Client: An arginine hydrogen-bonded by two binder residues stands out on my target, the regulatory protein RecX from Bacteroidales.

The target is: MDEREKKVFDALSAQCAKREYCTADIRRKALERLEWDAAAAEAVVAALASEGYVDDARYAAAFAREKSALSGWGPVKIRTALLARGISREVALDALGEIDPERAAAKLEKVLDAKWRTLRDDPQGRLKLIRFALSRGYDYEPLRPLLSRLTAPSDSPDDPNPDDSTFDN

The starting minibinder is: QSLAELFQKTNDEKTIIELYAAMIQALDKAAEAASRRRRRRSSSSSSGSEEIAEEIRFYAMAFMIIFMDDDDDDDDD

A model of the two together, with the target as the first chain:
């Protein structure tokens, strides 16, 4: 690498030490710093990859863990986002193995419950919740019991039940 | 009429669920086909690079249509 490429390599390797980037992200950053010189950018990207600073399998694993645990994304949404970043199907599917299913289910319920609280007075609230829940990237059948429970009619403030021992909540 | 347009327009719960399942199945089928093409493309002509770009554009479009919502914008990079 020439002196200019080595300076960009040093800058980008320092960024990679702070967080994960995919190859497409790091290529974009290299192009910007090298004034869109594609050959120079490719040399920097290849050097970063050969030294382990960028690795799409490692990136995809971290992405899957983060989006599942913090954002409540399901497997289909995560896989589609990785494919859109140029990551191969096999790498994306392997990364889904990094998801803790119990933690993912708990996060999903929390996200959907919060969303339903904003929708319960909307005449189309159930339909909007279903569309939102599907947008989380899960298959419908695992979602069905949760959606039914969250949207089920409960005690209304103005409608007593036959068993009226309390009206709390 | 595309599945995406019908998915966005319908007000029927059963229809939304069925359209979602159909879109996911189409996405999975496209991903499997793309994997087979990528394996063959190592011996292909230059037209293969446009096919790869089209595949990526398809996944980006599918992501926006099916999965994009407001809560996805709180990610701070």
């Amino acid at each position: 690498m020439d002196e200019r490429e080595k300076k960009v390599f040093d800058a980008l390797s320092a960024q990679c030490a702070k967080r994960e980037y995919c190859t497409a992200d790091i290529r974009r950053k290299a192009l910007e710093r090298l004034e869109w010189d594609a050959a120079a950018a490719e040399a920097v990207v290849a050097a970063l990859a050969s030294e382990g600073y960028v690795d799409d399998a490692r990136y995809a694993a971290a992405f899957a863990r983060e989006k599942s645990a913090l954002s409540g994304w399901g497997p289909v949404k995560i896989r589609t986002a990785l494919l859109a970043r140029g990551i191969s199907r096999e790498v994306a599917l392997d990364a889904l193995g990094e998801i803790d299913p119990e933690r993912a289910a708990a996060k999903l319920e929390k996200v959907l419950d919060a969303k339903w609280r904003t929708l319960r007075d909307d005449p189309q609230g159930r339909l909007k919740l279903i569309r939102f829940a599907l947008s989380r990237g899960y298959d419908y059948e695992p979602l069905r019991p949760l959606l039914s429970r969250l949207t089920a009619p409960s005690d209304s403030p103005d409608d007593p039940n036959p068993d009226d021992s309390t009206f709390d909540n | 009429q595309s599945l995406a347009e019908l998915f966005q327009k319908t007000n029927d719960e059963k229809t939304i669920i069925e359209l979602y399942a159909a879109m996911i199945q189409a996405l999975d089928k496209a991903a499997e086909a793309a994997s087979r093409r990528r394996r063959r493309r190592s011996s292909s002509s230059s037209s293969g690079s446009e096919e790869i770009a089209e595949e990526i554009r398809f996944y980006a479009m599918a992501f926006m249509i099916i999965f994009m919502d407001d809560d996805d914008d709180d990610d701070d990079d």

Consultant: That is RecX Arg131, which meets the backbone of the binder's Phe7 and Thr10. Every structure and outcome here is predicted, with nothing measured.

Client: Gain, loss or no change from T10S with I24V?

Consultant: A predicted gain, making this the current lead. Loop residue Ser10 keeps the backbone bond, and the smaller Val24 on helix 2 still touches RecX Val76. The binder's Ile16, Ile17 and Tyr20 add contacts, suggesting a closer fit, though neither mutation can be credited alone.

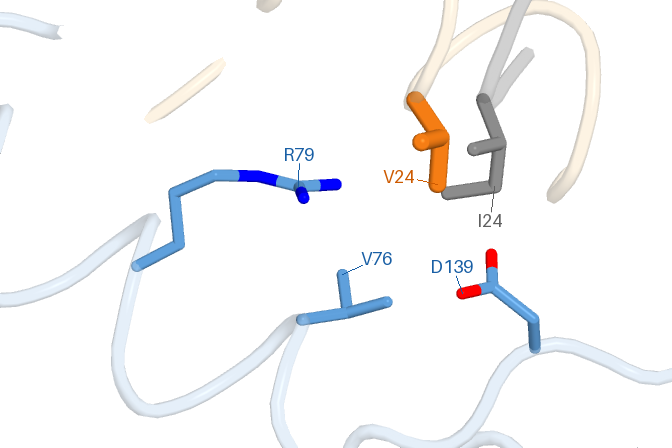
I24V near RecX Val76 and Arg79, with the old side chain gray, the new one orange and target residues blue. Only one of the repeated predictions is pictured each time, with dashes for its possible hydrogen bonds; the text counts only contacts that most of the models share.

Client: Does F67A with D69E bind more tightly or more loosely?

Consultant: More loosely, by prediction. On helix 3, Phe67 spans RecX Val76, Lys77, Thr80, Ser135 and Gly137; alanine reaches only Lys77, and the binder shifts. Position 69 has no steady contact either way, so losing the ring is the likelier cause.

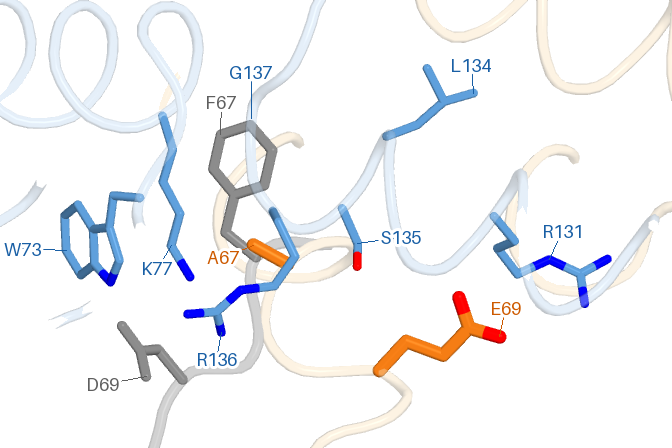
F67A and D69E near RecX Lys77, Ser135 and Gly137.

Client: R39K with D71F would impair recognition. True?

Consultant: Not true; predicted recognition stays steady, and so does the lead. Lysine preserves the positive charge and helix 2's salt bridge to RecX Glu90. Neither residue at 71, on helix 3, engages the target consistently.

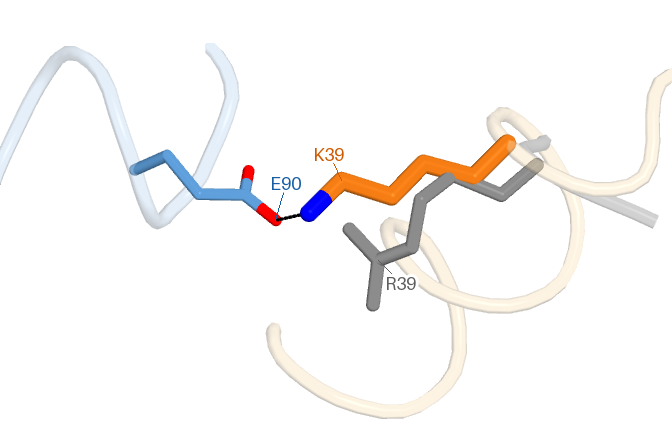
R39K beside RecX Glu90.

Client: Is L27R with D69N a gain-of-affinity candidate?

Consultant: No, modelled affinity is about unchanged. Leu27 on helix 2 rests against RecX Thr80 and Leu83. Arginine hydrogen-bonds to Thr80 but approaches the target's positive Arg79, so the effects may cancel. Position 69 stays uninvolved.

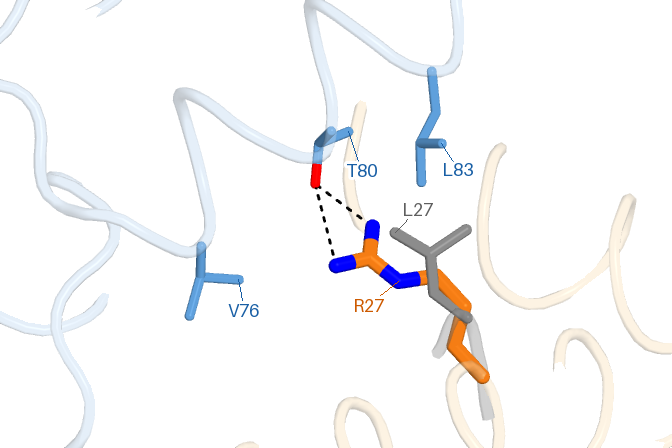
L27R near RecX Val76, Thr80 and Leu83.

Client: Is S35Q with D69I an improvement over the current lead?

Consultant: No, a predicted step backward. Ser35 on helix 2 hydrogen-bonds to RecX Glu90, whereas the longer glutamine only grazes Leu83, Gly86 and Ile87. With position 69 still out of contact, the lost bond is a plausible cause.

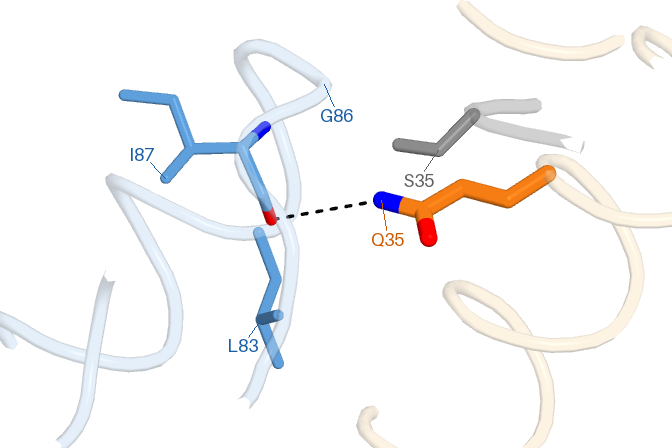
S35Q near RecX Leu83, Gly86 and Ile87, with the old binder overlaid on the new pose.

Client: What would you expect from R38I with F67A?

Consultant: Expect weaker binding. Helix 2 loses Arg38's contact with RecX Ser88, while Ala67 merely brushes RecX Lys77 where the ring made broad contact. The binder moves, and either loss could contribute.

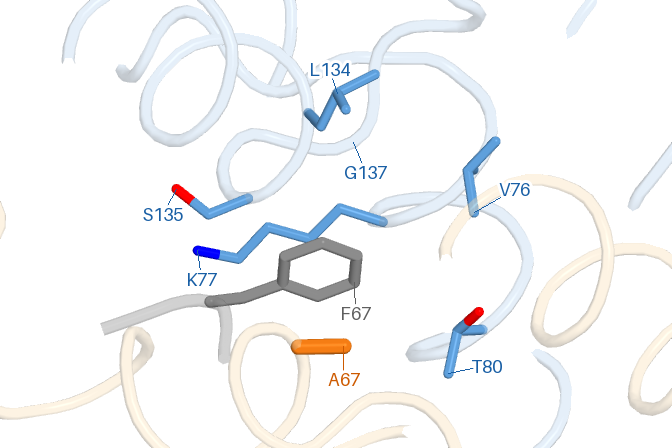
F67A among RecX Val76, Lys77, Thr80 and Ser135.

Client: Gain, loss or no change from Y20T with D69Q?

Consultant: A large predicted loss. Tyr20 on helix 2 lies against RecX Val76, Leu134 and Tyr138, hydrogen-bonding to the backbones of the last two. Threonine, probably too short to do likewise, keeps only the packing against Leu134, and the pose changes. Gln69 just skims RecX Ser135.

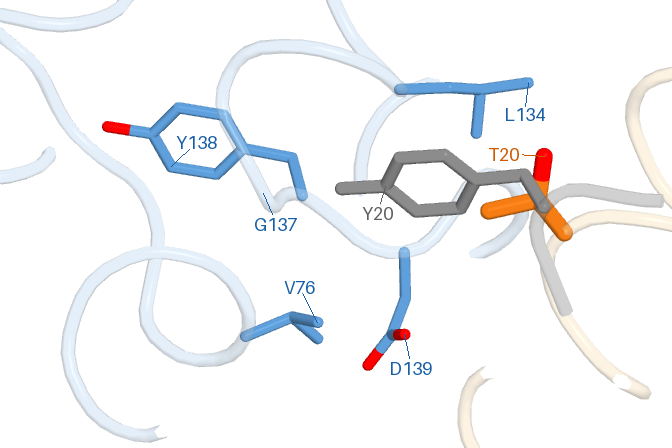
Y20T near RecX Val76, Leu134 and Tyr138.

Client: Would F7W with S35L hold the target more tightly or more loosely?

Consultant: More loosely, as modelled. On helix 1, tryptophan reproduces Phe7's contacts with RecX Arg131 and Leu134. Leucine cannot make Ser35's hydrogen bond, and the shifted binder also loses its salt bridge to RecX Glu90, which points toward S35L.

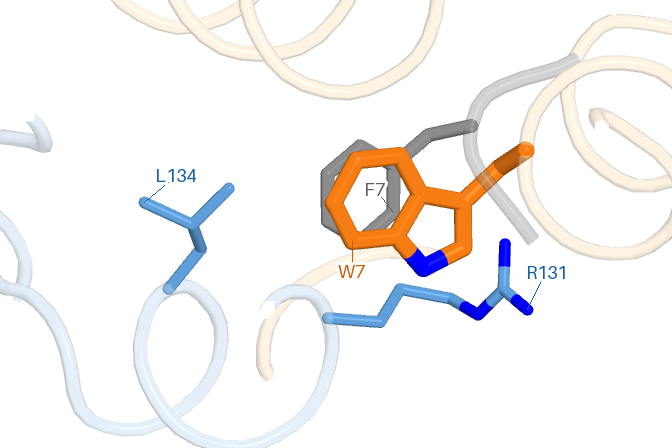
F7W beside RecX Arg131 and Leu134.

Client: S35R with D76L would impair recognition. True?

Consultant: True, predicted recognition suffers. Arg35 leans on RecX Ser88 instead of bonding to Glu90, despite its complementary charge, and the binder repositions. Binder position 76, in the tail, has no lasting contact before or after.

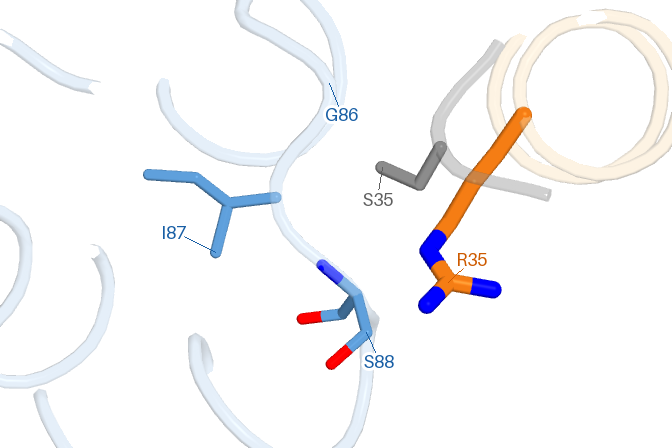
S35R near RecX Gly86, Ile87 and Ser88, with the old binder overlaid on the new pose.

Client: Does Q8Y with L27I gain affinity?

Consultant: No, computed affinity falls. Tyr8 on helix 1 touches RecX Arg131 more fully than glutamine does, but Ile27 keeps only RecX Leu83, losing Thr80 as the pose shifts. Branching near the backbone may fit poorly there.

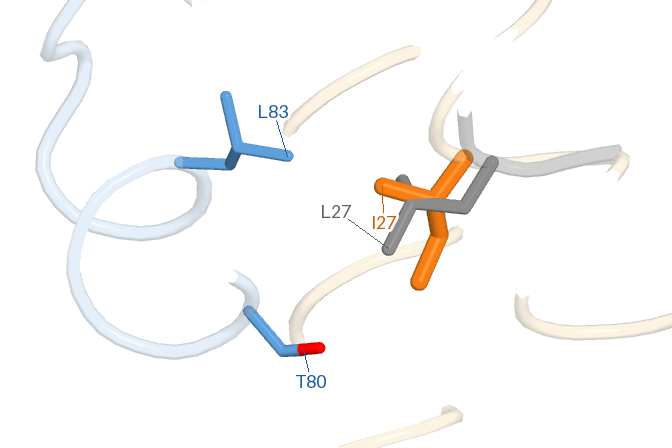
L27I beside RecX Thr80 and Leu83.

Client: Is D70G with D73N an improvement over the current lead?

Consultant: Yes, a predicted improvement, and both mutations join the lead. On helix 3, Asp70 has no steady partner, and glycine only grazes RecX Ser135. In the following loop, Asn73 gives up aspartate's contact with RecX Trp73. The binder's Asp71 gains a salt bridge to RecX Arg136, perhaps because thinning this crowded acidic stretch lets it rearrange.

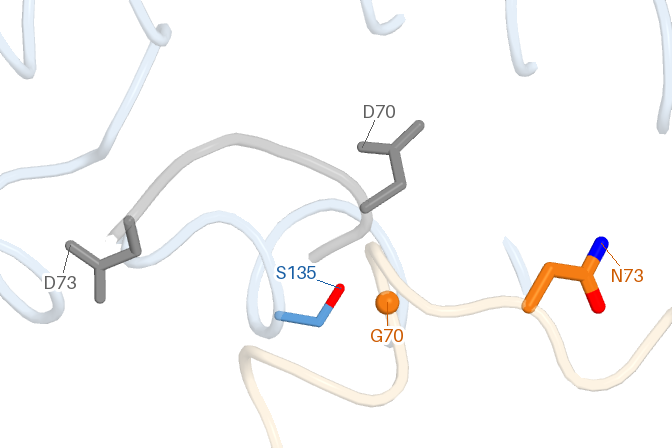
D70G and D73N near RecX Ser135, with the old binder overlaid on the new pose.

Client: What would you expect from I17V with L27Y?

Consultant: Expect weaker binding than the new lead's. On helix 2, the shorter Val17 keeps RecX Tyr140 but loses Ile130. Tyr27 retains leucine's partners, yet Ser35's hydrogen bond disappears. Either reduced reach or added bulk could be responsible.

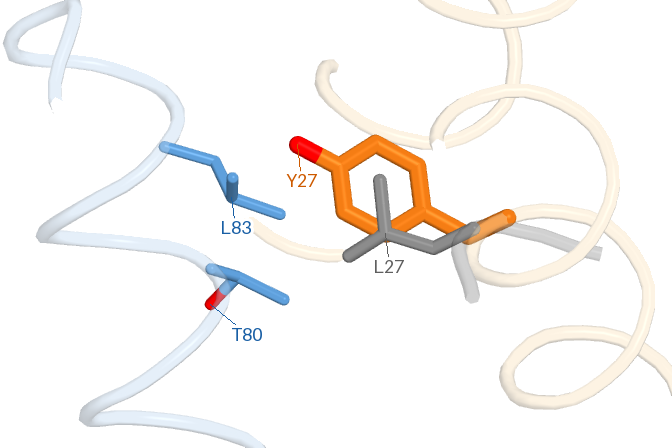
L27Y beside RecX Thr80 and Leu83.

Client: Gain, loss or no change from S10P with F67L?

Consultant: A large predicted loss. Proline, which constrains the backbone, loses Ser10's bond to RecX Arg131. Leu67 trades the ring's broad packing for glancing contact with RecX Leu134 and Ser135. Two separate anchors appear to give way together.

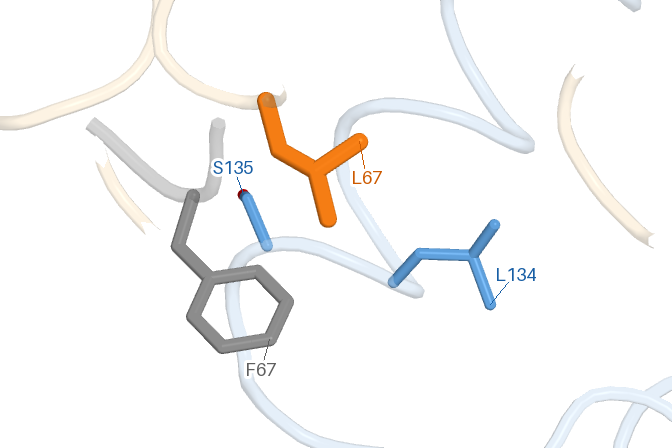
F67L near RecX Leu134 and Ser135, with the old binder overlaid on the new pose.

Client: Does I66V with F67L bind more tightly or more loosely?

Consultant: More loosely, by prediction. Here Leu67 holds RecX Lys77, Thr80 and Ser135 but misses Val76 and Gly137. Neighbouring Val66 scarcely reaches Ser135, isoleucine's partner. The smaller side chains seem to underfill this surface.

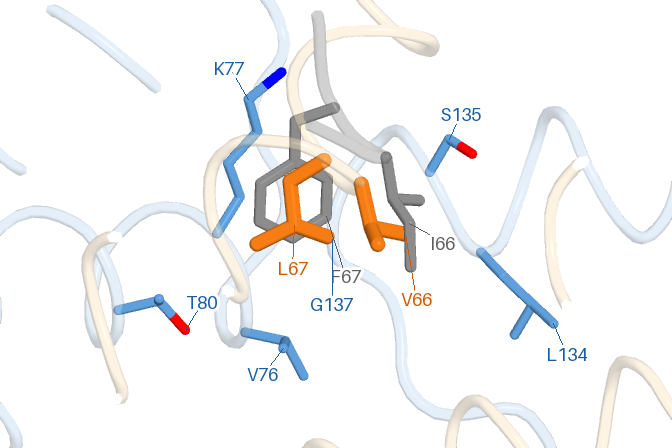
F67L and I66V near RecX Lys77, Thr80 and Ser135.

Client: I56F with F63L would impair recognition. True?

Consultant: Not true; modelled recognition is about level, so the lead stands. On helix 3, Phe56 covers RecX Leu83 and Ala84, where isoleucine only brushes the former. Leu63 largely gives up Phe63's packing against RecX Val76 and Thr80. One ring may compensate for the other.

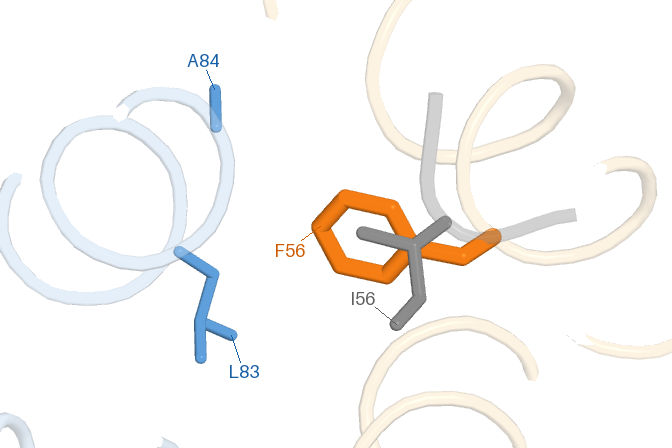
I56F beside RecX Leu83 and Ala84.

Client: Is R38M with F63Y a gain-of-affinity candidate?

Consultant: No, predicted affinity drops sharply. Position 38 moves from RecX Ser88 to Arg85, and position 63 from RecX Val76 and Thr80 to Lys77. The binder's Asp71 also loses its bridge to RecX Arg136. The added hydroxyl may suit the ring's old site poorly, but the mutations cannot be separated.

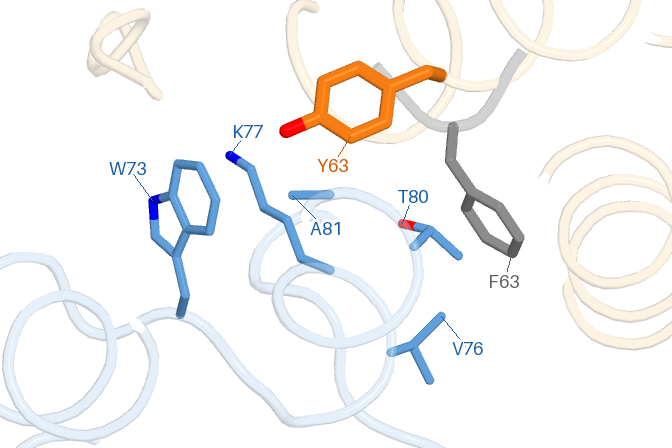
F63Y among RecX Trp73, Val76, Lys77 and Thr80.

Client: Which candidate is best overall?

Consultant: The one carrying T10S, I24V, D70G and D73N. It is predicted to be far better than the start, with a confidently modelled interface.

Its sequence is: QSLAELFQKSNDEKTIIELYAAMVQALDKAAEAASRRRRRRSSSSSSGSEEIAEEIRFYAMAFMIIFMDGDDNDDDD

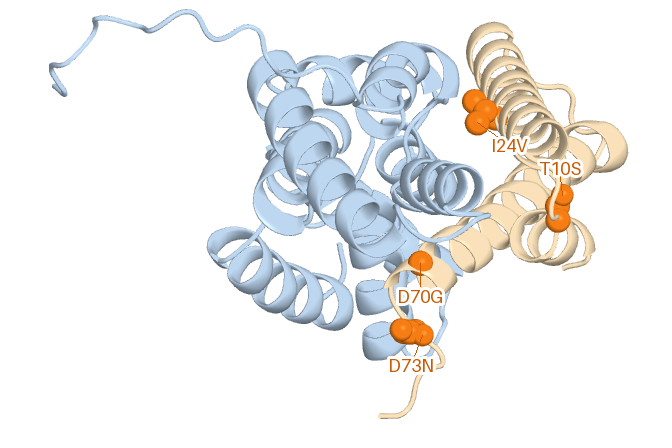
The final complex, with RecX pale blue, the binder pale orange and side chains that differ from the start as orange spheres.

Client: What does this target want from a binder?

Consultant: The predictions favor a hydrophobic centre with polar edges, although paired mutations leave individual roles inferred. The binder's Tyr20 supplies both a ring and hydrogen bonds to the target backbone, while Phe67 covers a surface that alanine and leucine fill less well. Phe7, Ile16, Ile17, Val24, Leu27 and Phe63 provide the surrounding packing.

At the edges, they favor a backbone at position 10 that can bond to RecX Arg131, and a small hydrogen-bonding serine at 35 facing RecX Glu90. The binder's acidic Glu13, Asp28 and Asp71 pair with RecX Arg126, Arg89 and Arg136 respectively, whereas the acids at 70 and 73 appear dispensable. Avoid shrinking the rings at 20 and 67 or enlarging Ser35, and be wary of proline at 10, tyrosine at 63 and hydrophobic replacements for Arg38.